Q: The target is an AraC-type arabinose-binding/dimerisation domain-containing protein from Acidobacteriota, possibly just one domain of it.

Target sequence: MRSAAQSPFKVTHGAWGGLRPTELGERIQLRHLRGGASQACWLTMGAGSKVSTPGVAAECIVTVIEGRLTCLVLGNELQLLPTHHALIPPHVPFLLRAAGRTSATVLLHCSSTLPEWPELQAE

Starting nanobody, numbered sequentially along the chain: EVQLVESGGGLVEAGGSLRLSCVASGLTSSILYMAWFRQVPGQEREFVSHINWRGGRTYYADSVKGRFTISRDNAKNAMYLQMNELKPDDTAVYYCAASALLPRDDGTDVLLSFWGQGTQVTVSS

Predicted structure:
Amino acid sequence: MRSAAQSPFKVTHGAWGGLRPTELGERIQLRHLRGGASQACWLTMGAGSKVSTPGVAAECIVTVIEGRLTCLVLGNELQLLPTHHALIPPHVPFLLRAAGRTSATVLLHCSSTLPEWPELQAE
Amino acid sequence: EVQLVESGGGLVEAGGSLRLSCVASGLTSSILYMAWFRQVPGQEREFVSHINWRGGRTYYADSVKGRFTISRDNAKNAMYLQMNELKPDDTAVYYCAASALLPRDDGTDVLLSFWGQGTQVTVSS
């Protein structure tokens, strides 16, 4: 007889809001979901707030869930709206800013196993 | 504008050590991150290590973890790479890179990368 905790396969589910947030400076919260081969970060950014990263050890997919996001990368300024995405190569630095007068919600995803991902710094 | 100058490269026997330096000048207060990359002719540039300039947090490529140590001296605007237990596979031109957040005339920001000219590291077997 096996409990669900001893199954060879495990499905984890829930709402992003149920995960414990990490505060990054002023008005920025990070929620991290880590699997064996993939990671995702739910980032809520107050209006005008900024986060930067030296890049990720894998391709990073940035998806806007809510609000308007400016992504600065390789000298470009990308304006991203809900459902828009950016696919950023490994180790490329980028900066995200909640544009306009509203907050932004961003999903960051990569297939990295790095324990410290994402390395984000509030600006 | 940020200018970067690497130094400390050279020829060393396998198992030996070298220390690379990178000195930044110009608008150095705008730097967010600094990094080391390396390149073998005919291959793409490979990430080695980076350091968060303000907080000092470091990260290393798996191929150098445990052998290389990145550090910084903010007062001198300098970054270092201590390379120990060197292997022939470490032979490359090593580049210093910096990412800086610079203001534009219209009040917006731009994130730019700046690169040094590179310094050769050759590890003999």

A: Every structure described here, and every gain, loss or lack of change, is a computed estimate rather than a measurement.

Q: The first trial is N52L, in the binder's CDR2, where Asn52 hydrogen-bonds to the target's Gln121. What happens?

A: It ranks about the same, so the starting design remains the running best. Leu52 lies against the target's Pro54, Glu119 and Gln121, and that packing may make up for the lost hydrogen bond.

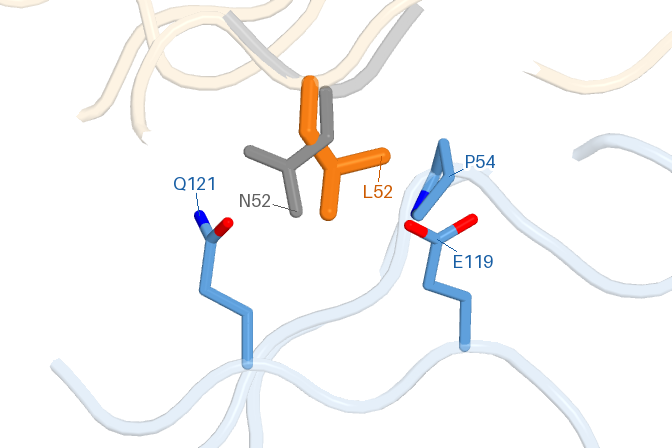
N52L beside the target's Pro54, Glu119 and Gln121, with the old side chain in gray, the new one in orange and target residues in blue. These views use one predicted model apiece and draw its polar contacts as dashes; some don't hold up in repeat predictions, and the text doesn't count them.

Q: In CDR3, the binder's Ser99 rests against the target's Pro93. What does S99H do?

A: The ranking hardly moves, and the edit is not kept. His99 touches the same proline, so the larger ring seems to fit without finding a new partner.

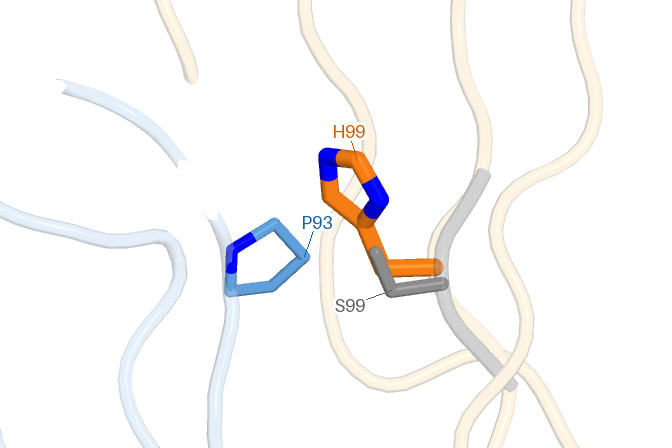
S99H next to the target's Pro93.

Q: The binder's Leu111, also in CDR3, packs against the target's Leu72, Pro93 and Phe94 and shares a backbone hydrogen bond with Gly75. How does L111M fare?

A: It ranks worse, and with no reliable pose, its contacts cannot be read. Methionine is still hydrophobic, but its flexible, unbranched chain may fill this nonpolar patch less snugly.

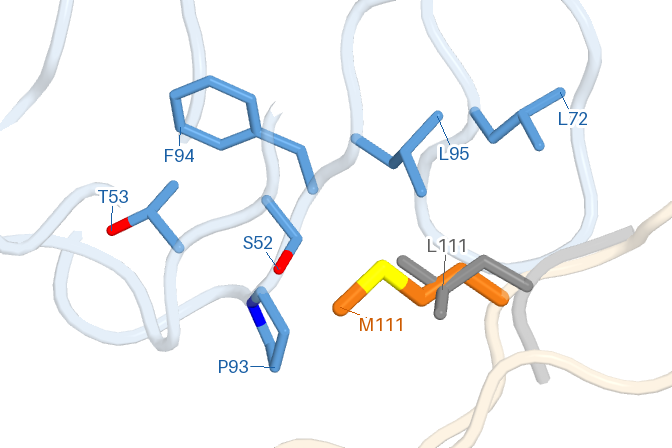
L111M among the target's Leu72, Pro93, Phe94 and Leu95.

Q: What about S99E with L101S? These CDR3 residues, Ser99 and Leu101, touch the target's Pro93 and Leu95 respectively.

A: The pair ranks far worse, and the binder's placement becomes uncertain. A charge beside proline and a small polar group beside leucine could each be a poor match for this hydrophobic surface.

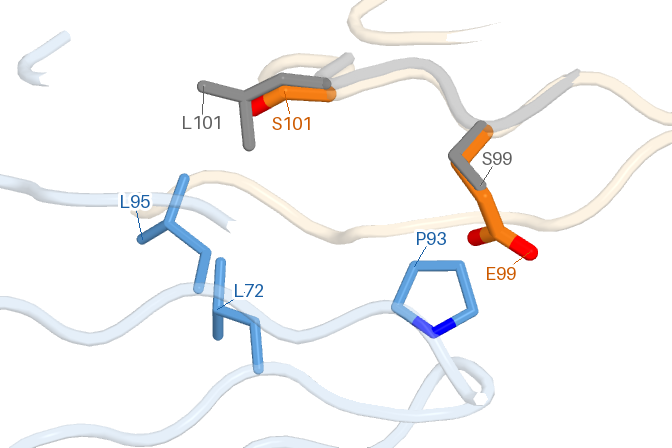
S99E and L101S laid onto the earlier design's pose, near the target's Leu72, Pro93 and Leu95.

Q: The binder's Leu112 in CDR3 only grazes the target's Gly75. What comes of L112W?

A: That design ranks far worse and yields no dependable complex. So faint a contact does little to explain the drop, though tryptophan may be too bulky or may disturb the loop around the binder's Leu111.

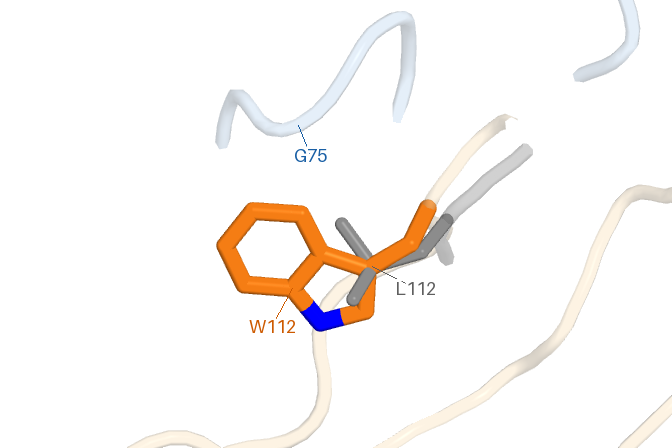
L112W beside the target's Gly75.

Q: Take S99K with L101V, again replacing the binder's contacts with the target's Pro93 and Leu95. Where does that land?

A: It too ranks far worse, without a credible pose. Lysine may be a poor neighbor for the proline, or valine may be too short to reach the leucine. Both edits arrive together, so neither can be singled out.

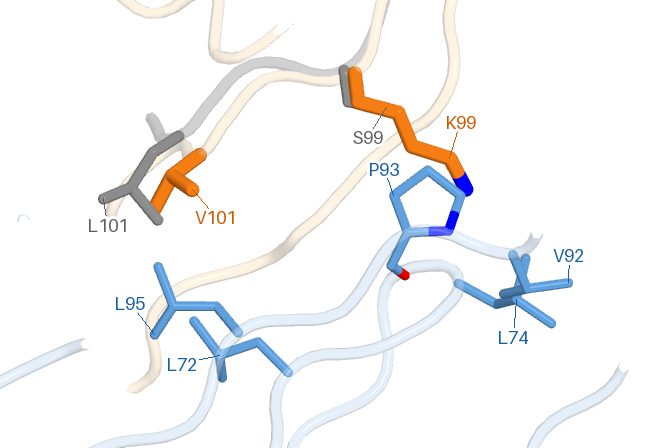
S99K and L101V laid onto the earlier design's pose, near the target's Leu74, Pro93 and Leu95.

Q: The binder's Leu32 in CDR1 leans on the target's Glu123. Its Arg54 in CDR2 forms a salt bridge with that glutamate and hydrogen-bonds to the backbone of the target's Ala122. What do L32R and R54L do together?

A: Swapping them ranks far worse, and the arrangement of the chains is left in doubt. The binder keeps an arginine in the area, but a salt bridge depends on distance and direction, so position 32 may be unable to stand in for 54.

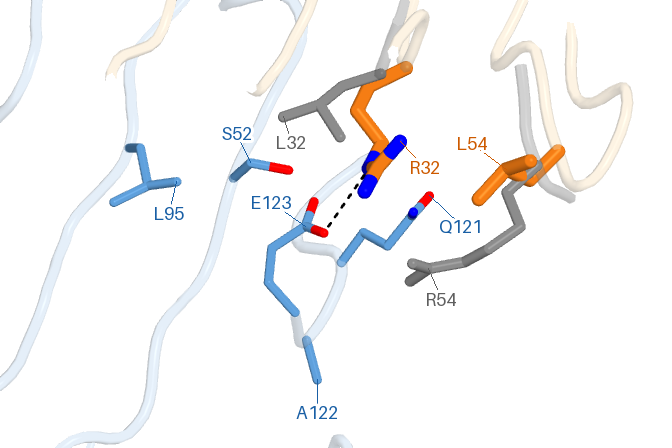
L32R and R54L near the target's Gln121, Ala122 and Glu123.

Q: Tyr33 in the binder's CDR1 hydrogen-bonds to the target's Ser52, including its backbone, and lies across Ser52, Thr53 and Pro54. How about Y33T?

A: This single edit ranks far worse, with no trustworthy pose. Threonine keeps a hydroxyl but has neither the ring nor the reach, which suggests that tyrosine's combination of packing and hydrogen bonding matters here.

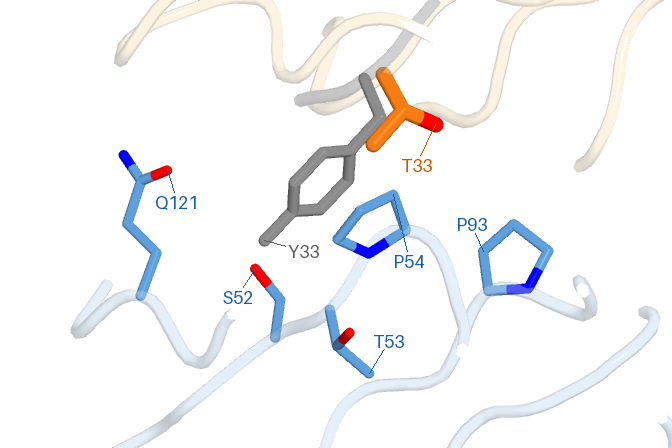
Y33T beside the target's Ser52, Thr53 and Pro54.

Q: R54Y comes paired with L111N. The binder's Arg54 holds the target's Ala122 and Glu123, while Leu111 meets its Leu72, Pro93, Phe94 and Gly75. What is the result?

A: The variant ranks far worse and cannot be placed with confidence. Tyrosine cannot form the salt bridge, and asparagine would bring a polar amide to a hydrophobic patch. Either could be responsible.

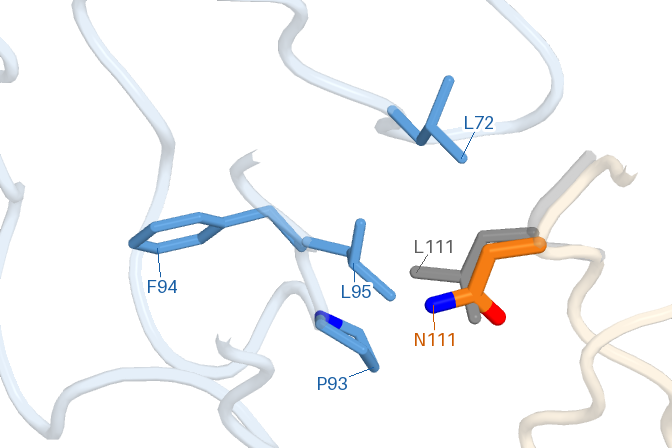
L111N laid onto the earlier design's pose, among the target's Leu72, Pro93, Phe94 and Leu95.

Q: Arg57 in the binder's CDR2 lies against the target's Glu119, and Leu112 brushes its Gly75. What if R57H and L112H are combined?

A: Together they rank far worse, leaving no clear pose. Histidine is shorter than arginine and mostly uncharged, so it may suit the glutamate less well. A ring at binder position 112 could also be unwelcome, as tryptophan hints.

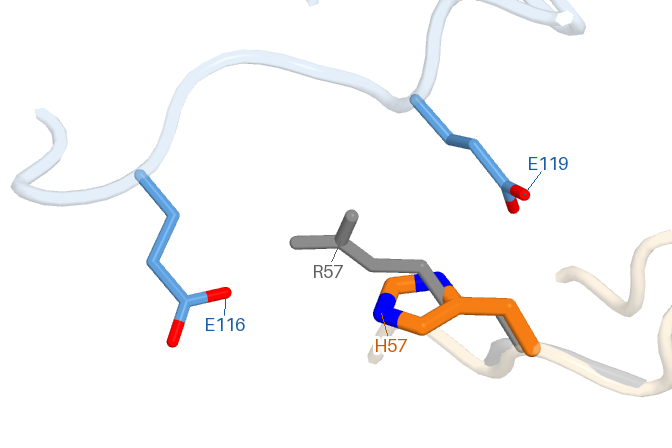
R57H near the target's Glu116 and Glu119.

Q: And R54Y with R57G? Those CDR2 arginines contact the target's Ala122 and Glu123, and its Glu119, respectively.

A: Again the design ranks far worse, and its contacts are unresolved. Removing positive charge opposite an acidic stretch is a plausible cause, although glycine might also loosen the binder's loop.

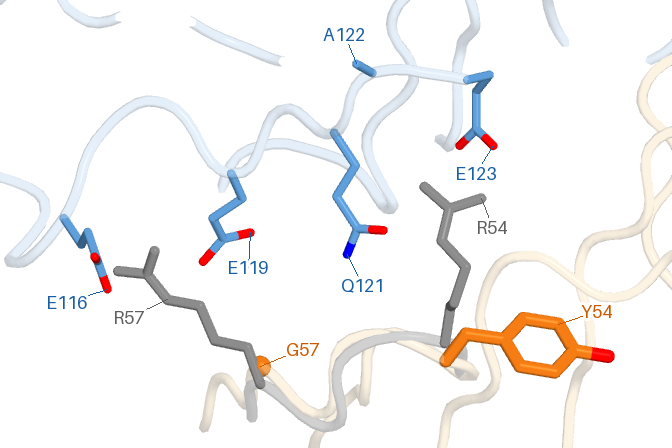
R54Y and R57G near the target's Glu116, Glu119 and Glu123.

Q: How do L32T and R54H fare? The binder's Leu32 and Arg54 both meet the target's Glu123, and the arginine also reaches Ala122.

A: They rank far worse, with no settled complex, so the starting design is still the running best. Threonine offers less surface for packing, and histidine is probably a poor substitute in the salt bridge, but their shares in the loss are unknown.

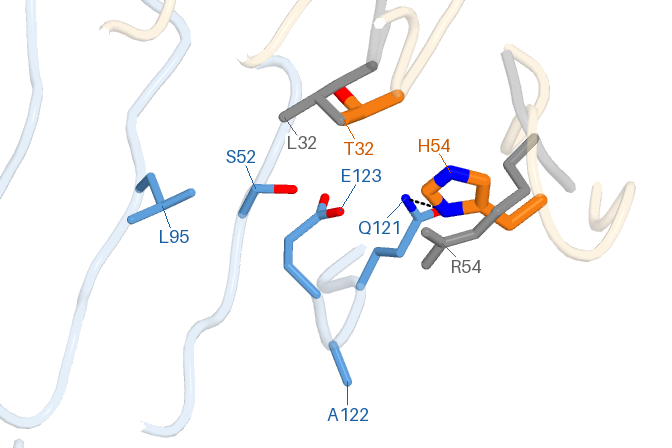
L32T and R54H near the target's Gln121, Ala122 and Glu123.

Q: Consider P103R with L111F, both in CDR3. The binder's Pro103 has no consistent contact with the target, whereas Leu111 meets Leu72, Pro93, Phe94 and Gly75. What happens?

A: This pair ranks better and becomes the running best. Phe111 keeps the packing on the target's Leu72, Pro93 and Phe94 and extends it to Leu95, though the backbone bond to Gly75 is lost. Elsewhere, the binder's Asp109, already paired with the target's Lys50, gains a salt bridge to Arg97. Its Leu101 now touches the target's Glu123, and its Val110 leaves Gly75.

A broad, rigid ring may cover the hydrophobic patch better than leucine or methionine. Arg103 sits near the target's Lys50, a like charge, which offers no obvious benefit. Still, neither edit is tested alone, so the credit belongs to the pair.

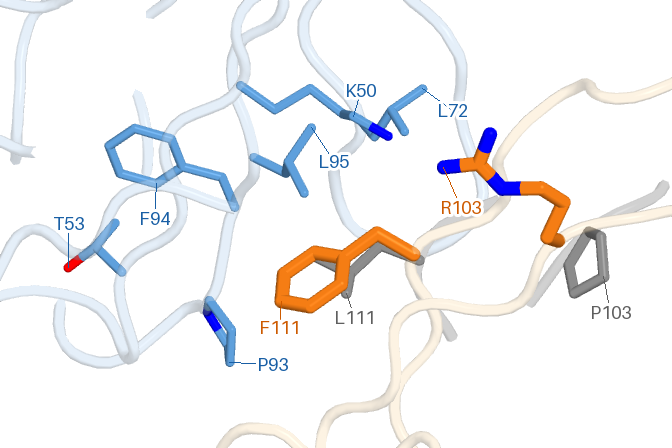
L111F and P103R near the target's Lys50, Leu72, Pro93, Phe94 and Leu95.

Q: On that new running best, the binder's Ser99 still touches the target's Pro93. What does S99A do?

A: It ranks better and is carried forward. Ala99 touches the same proline, so the contacts alone do not explain the gain. A methyl group may suit the nonpolar ring better than a hydroxyl does, although the earlier tolerance of histidine shows that a small side chain is not required.

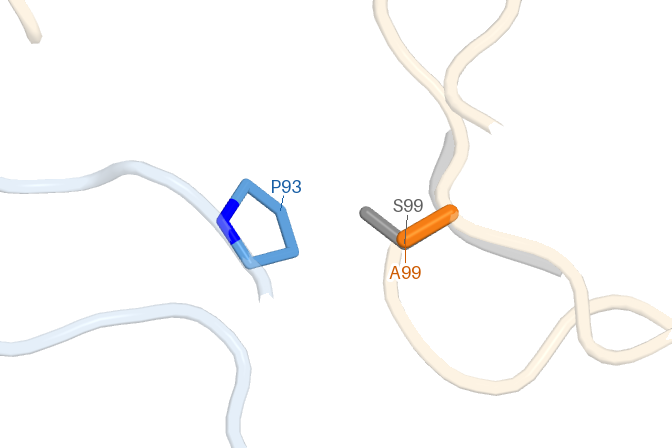
S99A next to the target's Pro93.

Q: What about L32H in CDR1, where the binder's Leu32 packs against the target's Glu123?

A: It ranks far worse and has no reliable pose, so the running best stands. This time position 32 changes alone, showing that it is sensitive even with Arg54 intact. Leucine's nonpolar shape may support the contact or CDR1 itself, which would also fit the pairs containing arginine or threonine here.

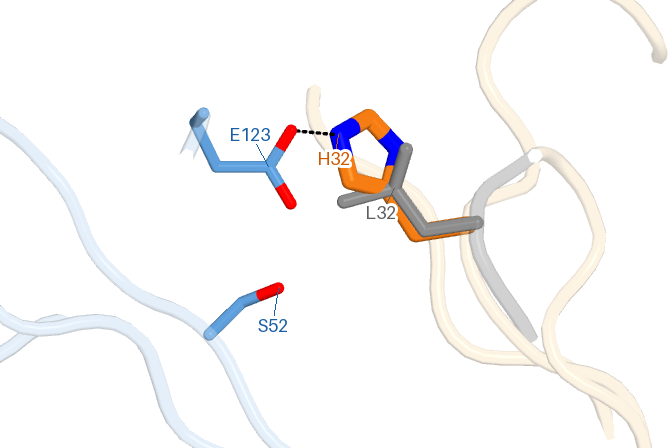
L32H near the target's Ser52 and Glu123.

Q: The binder's Arg54 forms a salt bridge with the target's Glu123, and Asp109 in CDR3 does so with Lys50 and Arg97. How does R54H with D109Y turn out?

A: The combination ranks far worse, its pose is uncertain, and it is dropped. Both edits remove a charge that complements the target, which is a likely reason, though their effects cannot be separated.

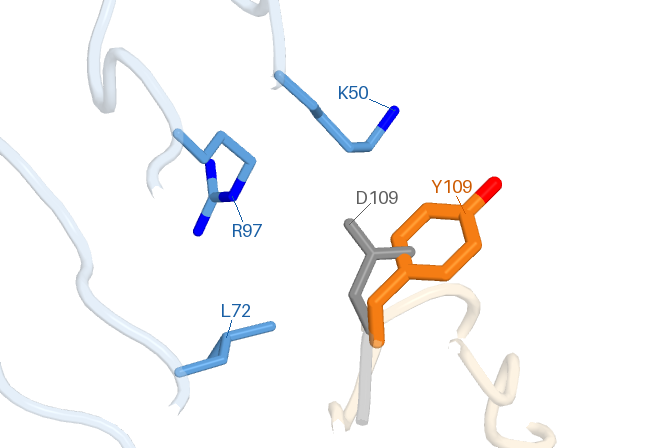
D109Y near the target's Lys50, Leu72 and Arg97.

Q: In CDR3, the binder's Leu112 and Ser113 make only glancing contact with the target's Gly75 and Pro93, respectively. What comes of L112D with S113L?

A: The design ranks better, and both edits join the running best. Asp112 lies against the target's Leu74 and Gly75 and hydrogen-bonds to the Gly75 backbone, while Leu113 packs against Leu74 and Pro93. The binder's Phe111 also gains backbone hydrogen bonds with Leu74 and Gly75.

A short polar residue may approach that backbone more easily than the rings tried at 112, while leucine covers the adjacent nonpolar surface. Together they seem to seat CDR3 more closely, but neither is isolated.

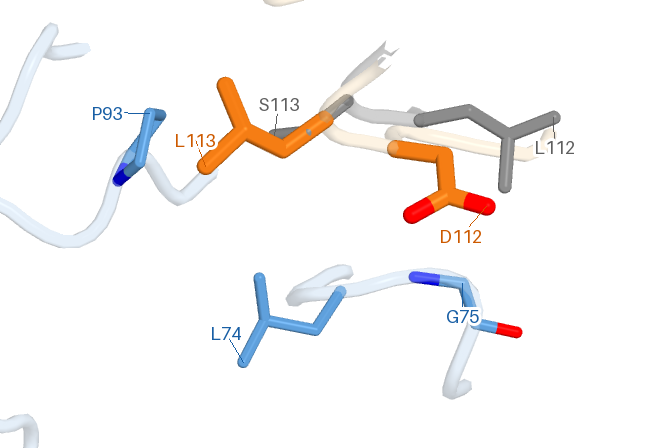
L112D and S113L beside the target's Leu74, Gly75 and Pro93.

Q: Which design is the best overall?

A: The one carrying S99A, P103R, L111F, L112D and S113L, all in CDR3. It ranks far better than the start and has a confidently predicted interface, though whether it really binds is unknown.

Final sequence: EVQLVESGGGLVEAGGSLRLSCVASGLTSSILYMAWFRQVPGQEREFVSHINWRGGRTYYADSVKGRFTISRDNAKNAMYLQMNELKPDDTAVYYCAAAALLRRDDGTDVFDLFWGQGTQVTVSS

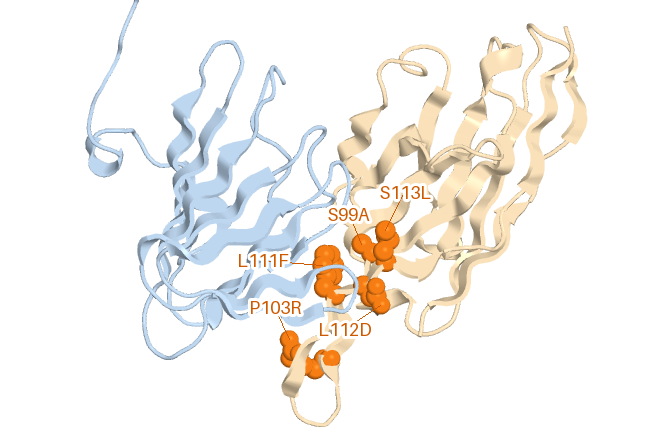
The whole final complex, with the target in pale blue, the binder in pale orange and the side chains that differ from the start as orange spheres.

Q: What does this target want from a binder?

A: The predictions favor nonpolar side chains over the target's Leu72, Leu74, Pro93, Phe94 and Leu95, supplied by the binder's Ala99, Leu101, Phe111 and Leu113. Beside them, Asp112 and the backbone of Phe111 hydrogen-bond to the target's main chain around Gly75. In CDR1, they favor keeping Tyr33 against the target's Ser52 to Pro54, and Leu32 against Glu123.

Complementary charges surround this packing. In the final model, the binder's Asp109 pairs with the target's Lys50 and Arg97, Arg54 with Glu123, and Arg57 with Glu116, although these binder residues change only in paired edits. Binder position 52 accepts either asparagine or leucine, and the value of Arg103 is unsettled.

The predictions argue against shrinking the binder's Tyr33, or placing histidine at 32, methionine at 111 or tryptophan at 112. With less certainty, since the evidence comes from pairs, they also discourage a charge at 99, a shorter side chain at 101, a polar one at 111, and removing the charges that face the target.